Redesigning a nanobody against a Burkholderiales GTP-binding protein

The target is a GTP-binding protein from Burkholderiales, possibly just one domain of it.

Target sequence: MTLDHHPLAKDFPELKDKIHTLKTSDAHFARLEREYEDLDKAIVRLETGIEHSSAADFESKKLRRVALKDELYALLKA

Starting nanobody: DVQLQESGGGLVQAGGSLRLSCAASGSTSDILMSGWWRQAPGKEREFVARIARSGRIVLADSVKGRFTISIDSAENTLALQMNRLKPEDTAVYYCFAVTSQVYWGQGTQVTVSS

Co-folded model of the target and the binder:
């Protein structure tokens, strides 16, 4: 349970090569992917107790992670 | 910035229906996802439904088959159609929208009497 990161390639293994390609060739995708990764790391720090925040802030971060993942997936399927 | 205003709450008998609306204004083109949460007295906030920019919809198990979420793009409004309401659905319903931040409405009260 602890230290369970959610990199995009874990959830979308069949798109691993396209994730790499877009990260290096599409600035919009790269920016959103970086935001997703930073957010995922922040959530893991809150889940493991290394950092603390309000319950509302924690829930907001989780919603943003879901929204970013859905947007990144839509870009991958385009 | 995004501003959200809920409407459509009220008192309804069990088995009845209500339609909640959430009007969005401001930087609405930046919204990636929007939806509804609810909070009953003495309970934590509970997810109800969300819809992504892609059109993907997720509903909480407790409302599947009874609630429907939709967007009216012409009016920039998010709607929650609530059918076959139960006393357990009594709560303050909040709409939310996600950009680089999460925005919340002020909430609208739904009360379902038995």
């Amino acid at each position: 349970m602890t230290l369970d990161h959610h990199p995009l390639a874990k959830d979308f293994p069949e798109l691993k090569d396209k994730i790499h390609t877009l990260k290096t060739s599409d600035a919009h995708f790269a920016r959103l992917e970086r935001e997703y990764e930073d957010l995922d790391k922040a959530i893991v720090r809150l889940e493991t107790g290394i950092e603390h925040s309000s319950a509302a802030d924690f829930e907001s971060k989780k919603l943003r992670r879901v929204a970013l993942k859905d947007e990144l997936y839509a870009l991958l399927k385009a | 910035d995004v501003q959200l205003q809920e409407s459509g709450g009220g008192l309804v008998q069990a088995g009845g229906s209500l339609r909640l609306s959430c009007a969005a204004s401001g930087s609405t083109s930046d919204i990636l996802m929007s939806g509804w949460w609810r909070q009953a007295p003495g309970k934590e906030r509970e997810f109800v439904a969300r819809i992504a920019r892609s059109g993907r919809i997720v509903l909480a198990d407790s409302v599947k088959g009874r609630f429907t979420i939709s967007i009216d793009s012409a009016e920039n409004t998010l709607a929650l159609q609530m059918n076959r309401l139960k006393p357990e659905d009594t709560a303050v319903y909040y709409c939310f929208a996600v950009t680089s931040q999460v925005y919340w409405g002020q909430g609208t009260q739904v009360t379902v009497s038995s």

The site is helical and lies mostly between target F58 and A74, where hydrophobic L63, V66 and A67 sit among charged residues such as R64, D70 and E71. Numbering runs sequentially along each chain, without an antibody scheme. Every structure and binding effect here is computed, not measured. Each trial edits the parent, meaning the best nanobody so far, and is judged against it.

How would you characterise binding after L32K in CDR1 and R56L in CDR2? Prediction: impaired. In the parent, L32 rests against target A67 and E71, while R56 forms a salt bridge with target D70. The variant cannot be placed reliably on the target, so its contacts are unknown and neither edit can be singled out.

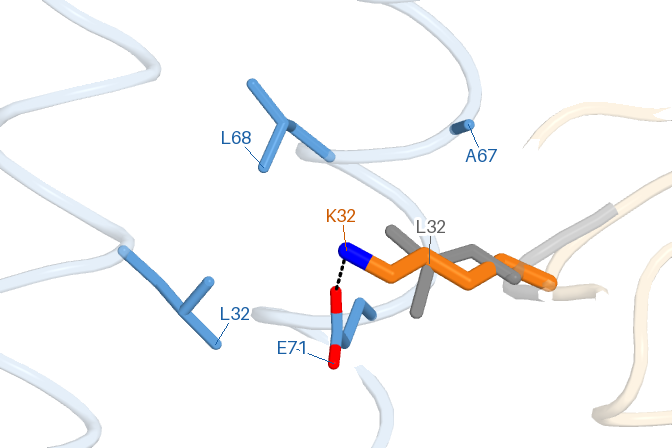
L32K near the target's own L32, A67, L68 and E71, with the old side chain gray, the new one orange and target residues blue. The close-ups each come from a single predicted structure, whose polar contacts are dashed; a bond that most other predictions lack is treated as absent in the text.

What would you expect from R56L together with F96G in CDR3? Prediction: probably stronger binding. L56 lies against target D70, and the binder's R50 takes over the salt bridge. G96 gives up the phenylalanine's contact with target L63, which framework W37 now reaches, although M33 loses target L63 and V66. Removing the ring may let the helix settle closer to the framework. Both edits are carried forward.

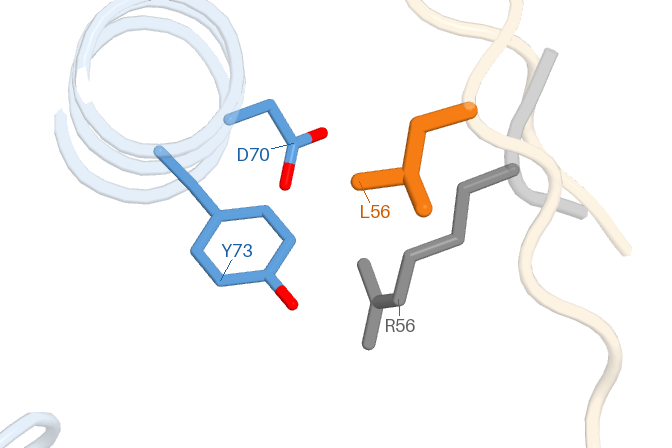
R56L beside target D70 and Y73.

Does R50Y in CDR2 do anything to binding? Prediction: yes, it weakens it. Tyrosine still touches target V66 and hydrogen-bonds to target D70, but the salt bridge is gone. A neutral hydroxyl seems a poor substitute for arginine's charge here.

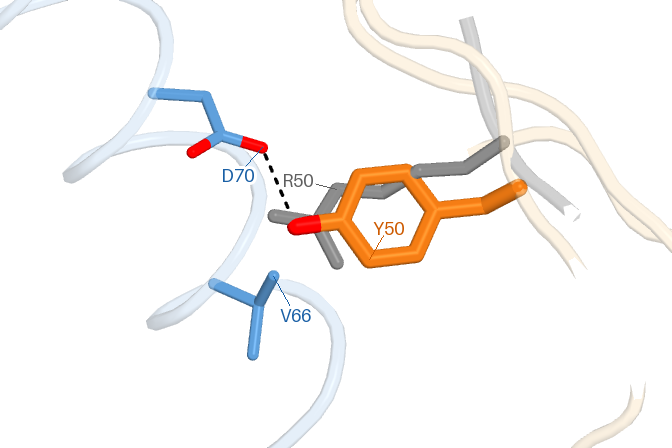
R50Y beside target V66 and D70.

Is a variant with M33L in CDR1 and V102L in CDR3 at least as good as the parent? Prediction: no, it falls short. L33 keeps target A67 and adds V66, L102 meets target S60 and L63 as valine did, and the binder's V98 loses target A67. These small shifts do not clearly explain the decline.

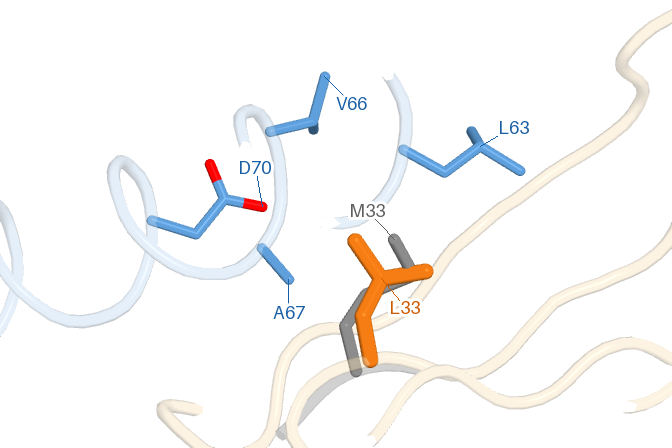
M33L among target L63, V66, A67 and D70.

What do V98Y and S100G, both in CDR3, do to binding? Prediction: they strengthen it. Y98 keeps valine's contacts with target R64 and A67 and extends to L68, while G100 drops a backbone hydrogen bond to target R64. The binder's M33 regains target L63, framework E44 forms a salt bridge with target K62, and framework R45 meets target E59. Those gains apparently outweigh L32 leaving target A67 and R53 losing its salt bridge to target E71. Both edits join the parent.

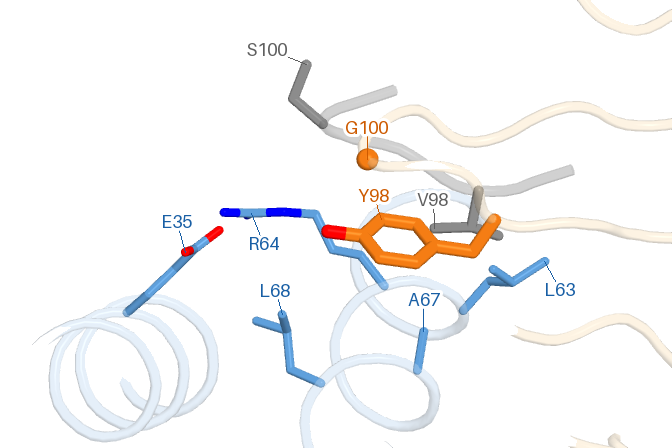
V98Y and S100G with target E35, L63, R64, A67 and L68.

How would you describe binding with A52S in CDR2 and Q101D in CDR3? Prediction: impaired. S52 hydrogen-bonds to target D70, which alanine simply leaned against, and position 101 has no lasting contact either way. The new bond may not repay the cost of taking a hydroxyl out of water, though the added negative charge could also be responsible.

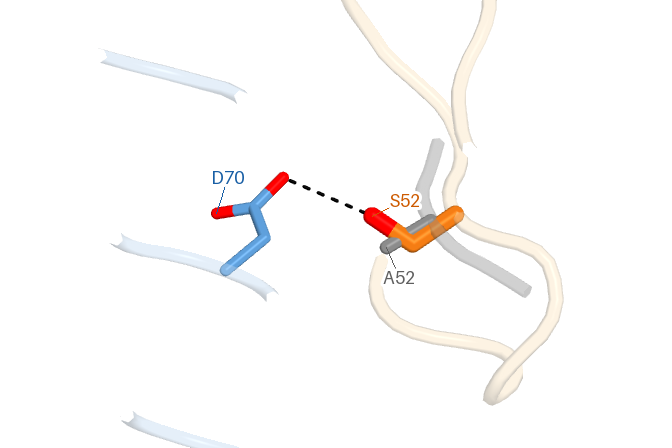
A52S beside target D70.

What would you expect Y98I to do? Prediction: probably weaken binding. Isoleucine holds target R64 and A67 but misses L68. The binder's L32, M33 and R53 recover earlier contacts, while M33 loses target L63 and the framework loses target E59 and K62. With G100 unchanged, this suggests that the tyrosine itself supports the framework's engagement.

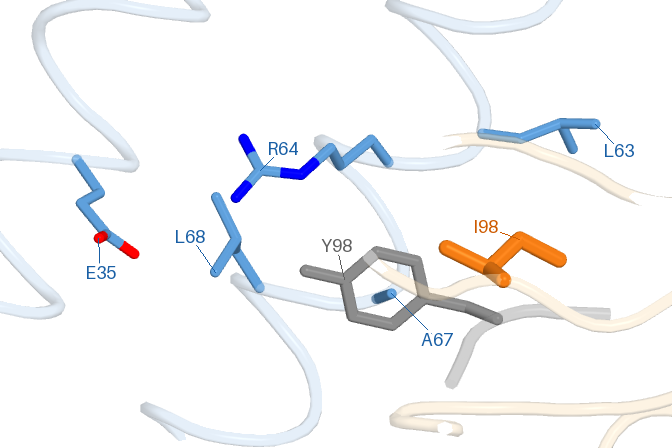
Y98I with target E35, L63, R64, A67 and L68.

Does A52G affect binding at all? Prediction: yes, it weakens it greatly. Glycine removes the methyl group that sat against target D70, and no dependable binding arrangement emerges. The methyl may fill a tight space, or glycine may leave CDR2 too flexible.

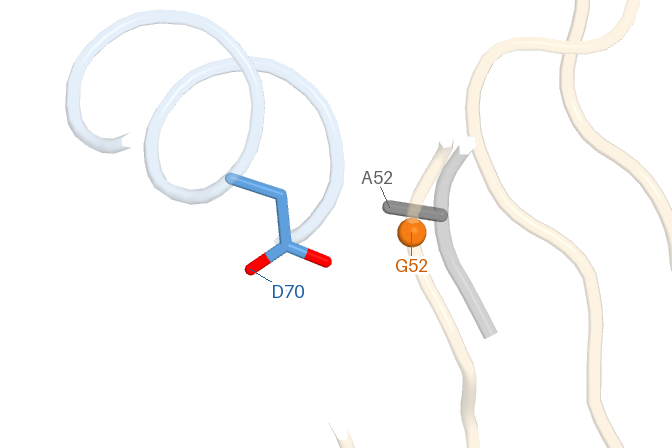
A52G beside target D70.

Does a variant with L32Y and the CDR2 edit S54A match the parent? Prediction: no, it falls below it. Y32 loses leucine's contact with target E71, and A54 loses serine's faint touch on target A74. The binder's Y98 gains target L63, but that apparently does not compensate.

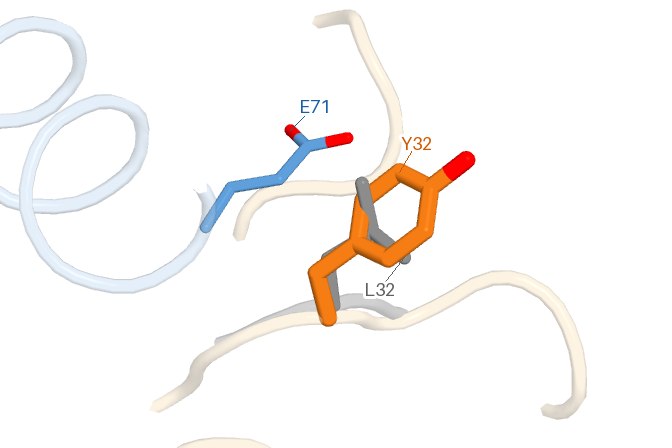
L32Y near target E71.

What does A52S do when paired with V58T, also in CDR2? Prediction: it weakens binding sharply. A52 lay against target D70, V58 had no stable contact, and the variant's placement is too uncertain to read. Both designs with S52 fare badly, hinting that alanine is preferred, although neither tests serine alone.

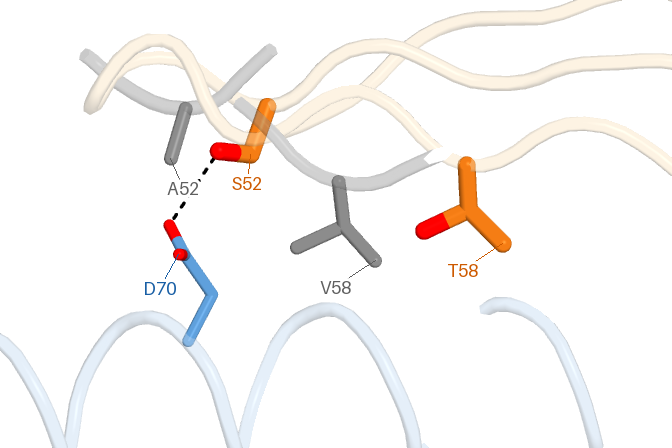
A52S and V58T with target D70.

How would you characterise binding after R50S? Prediction: severely impaired. Arginine lies along target V66 and D70 and pairs with the latter's charge, despite the positive target K69 nearby. Serine offers neither that reach nor that charge, which plausibly explains why no convincing complex is found.

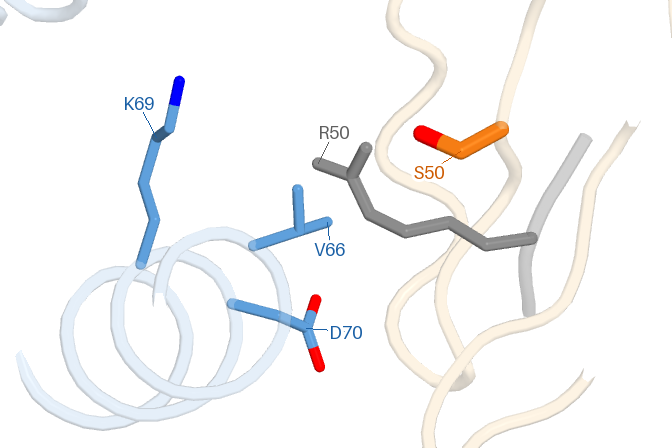
R50S with target V66, K69 and D70.

What would you expect of G96W? Prediction: probably much weaker binding. Glycine only grazes target L63, and with tryptophan the nanobody finds no trustworthy position. The large ring likely crowds the space where target L63 meets the binder's W37.

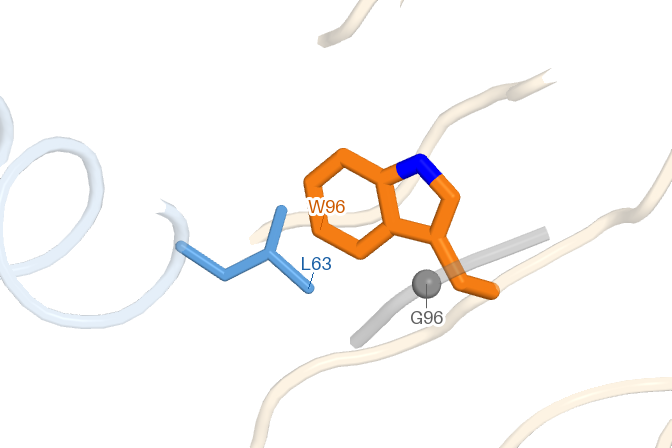
G96W beside target L63.

Does L32K on its own change binding? Prediction: yes, it strengthens it. Leucine merely touched target E71, whereas lysine forms a salt bridge with it, giving the acid a partner it lost when the binder's R53 let go. The same edit fared poorly alongside R56L in the starting design, so its value seems to depend on its surroundings. L32K is carried forward.

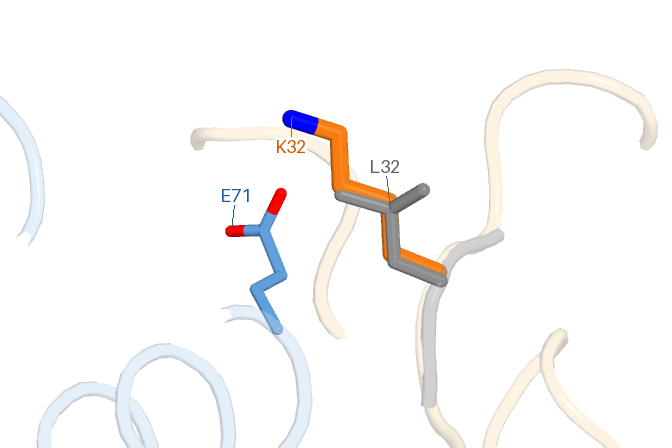
L32K beside target E71.

Is a variant with S54Y and L56G as good as the parent? Prediction: no, it falls far short. Y54 makes fuller contact with target A74 than serine did. However, L56 lies against target Y73 in this parent, and glycine abandons that contact, while the binder's R50 fits less closely against target D70.

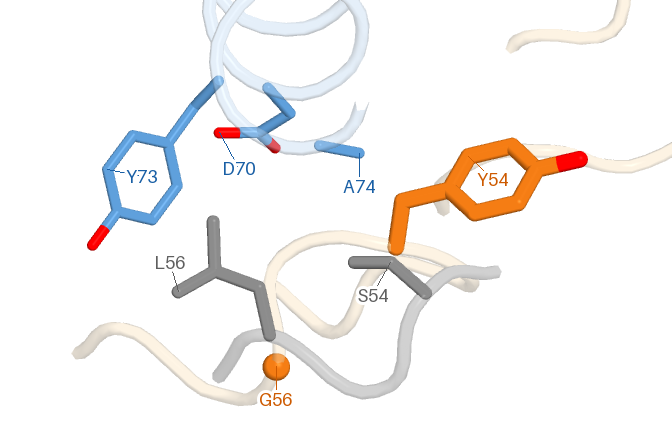
S54Y and L56G with target D70, Y73 and A74.

What does L56G alone do to binding? Prediction: it weakens it greatly. The contact with target Y73 again vanishes, and the binder's A52 slips off target D70. Removing leucine is thus enough for a large loss, probably because it both covers the aromatic ring and steadies CDR2.

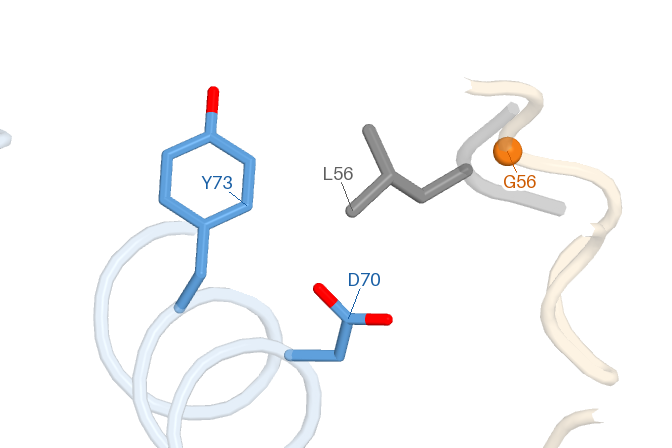
L56G with target D70 and Y73.

How would you describe binding with S29G in CDR1 and Y98V? Prediction: heavily impaired. Position 29 stays clear of the target. Valine touches target R64 and A67, as tyrosine does in this parent, and the binder's G100 gains a backbone hydrogen bond to target R64. Yet M33 loses target L63 and the framework releases target E59 and K62, echoing Y98I.

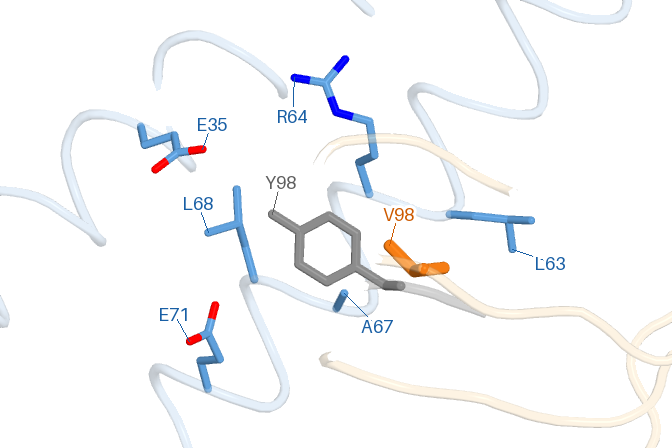
Y98V with target E35, L63, R64, A67, L68 and E71.

What would you expect from K32L with Y98V? Prediction: probably far weaker binding. L32 trades the salt bridge for plain contact with target A67 and E71. V98 keeps target R64 and A67, with the same backbone bond gained and the same M33 and framework contacts lost. The recurring pattern points to the missing tyrosine, though losing lysine likely contributes.

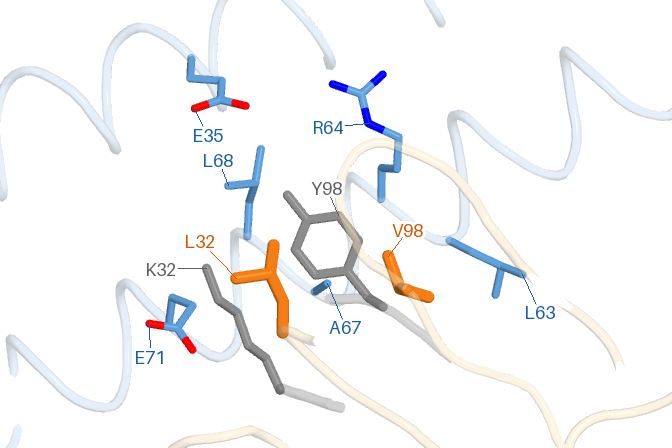
Y98V and K32L with target E35, L63, R64, A67, L68 and E71.

Do R50K and V102P do anything to binding? Prediction: yes, they weaken it drastically. In the parent, R50 engages target V66 and D70, and V102 touches target S60, L63 and R64. The variant yields no credible complex. Lysine keeps the charge but lacks arginine's broad hydrogen-bonding tip, and proline may distort the CDR3 backbone, so either could be the cause.

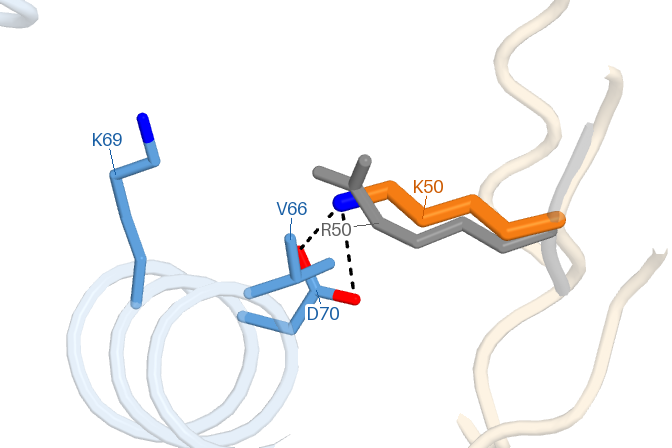
R50K with target V66, K69 and D70.

The best design overall carries L32K, R56L, F96G, V98Y and S100G. It is predicted to bind far better than the start, with moderate confidence in its modelled interface.

Final nanobody: DVQLQESGGGLVQAGGSLRLSCAASGSTSDIKMSGWWRQAPGKEREFVARIARSGLIVLADSVKGRFTISIDSAENTLALQMNRLKPEDTAVYYCGAYTGQVYWGQGTQVTVSS

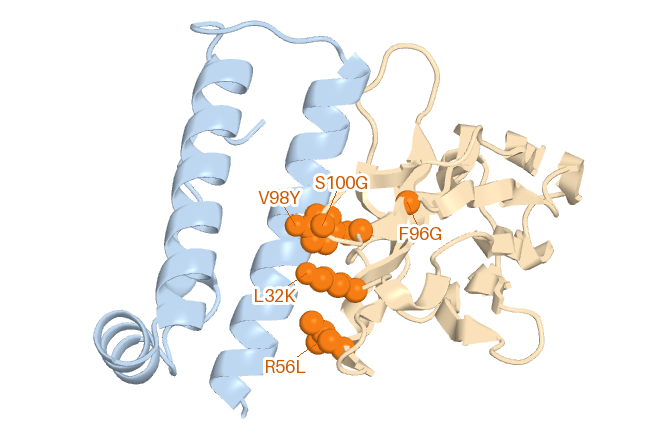
The final complex, with the target pale blue, the binder pale orange and side chains that differ from the start as orange spheres.

For this target, the predictions favor positive partners for the helix's acids: arginine at binder position 50 for target D70, and lysine at 32 for target E71. Nearby, they favor a small alanine at 52 against target D70 and a leucine at 56 against target Y73. Target L63 anchors a hydrophobic patch met by the binder's M33, W37, V102 and W104, with glycine at 96 apparently leaving it room. Tyrosine at 98 covers target R64 and A67 and accompanies the framework's hold on target E59 and K62.

The predictions argue against tyrosine or serine at 50, glycine at 52 or 56, tryptophan at 96 and smaller branched side chains at 98. They also caution against trusting a new hydrogen bond, since designs that gain one here can still be expected to bind worse.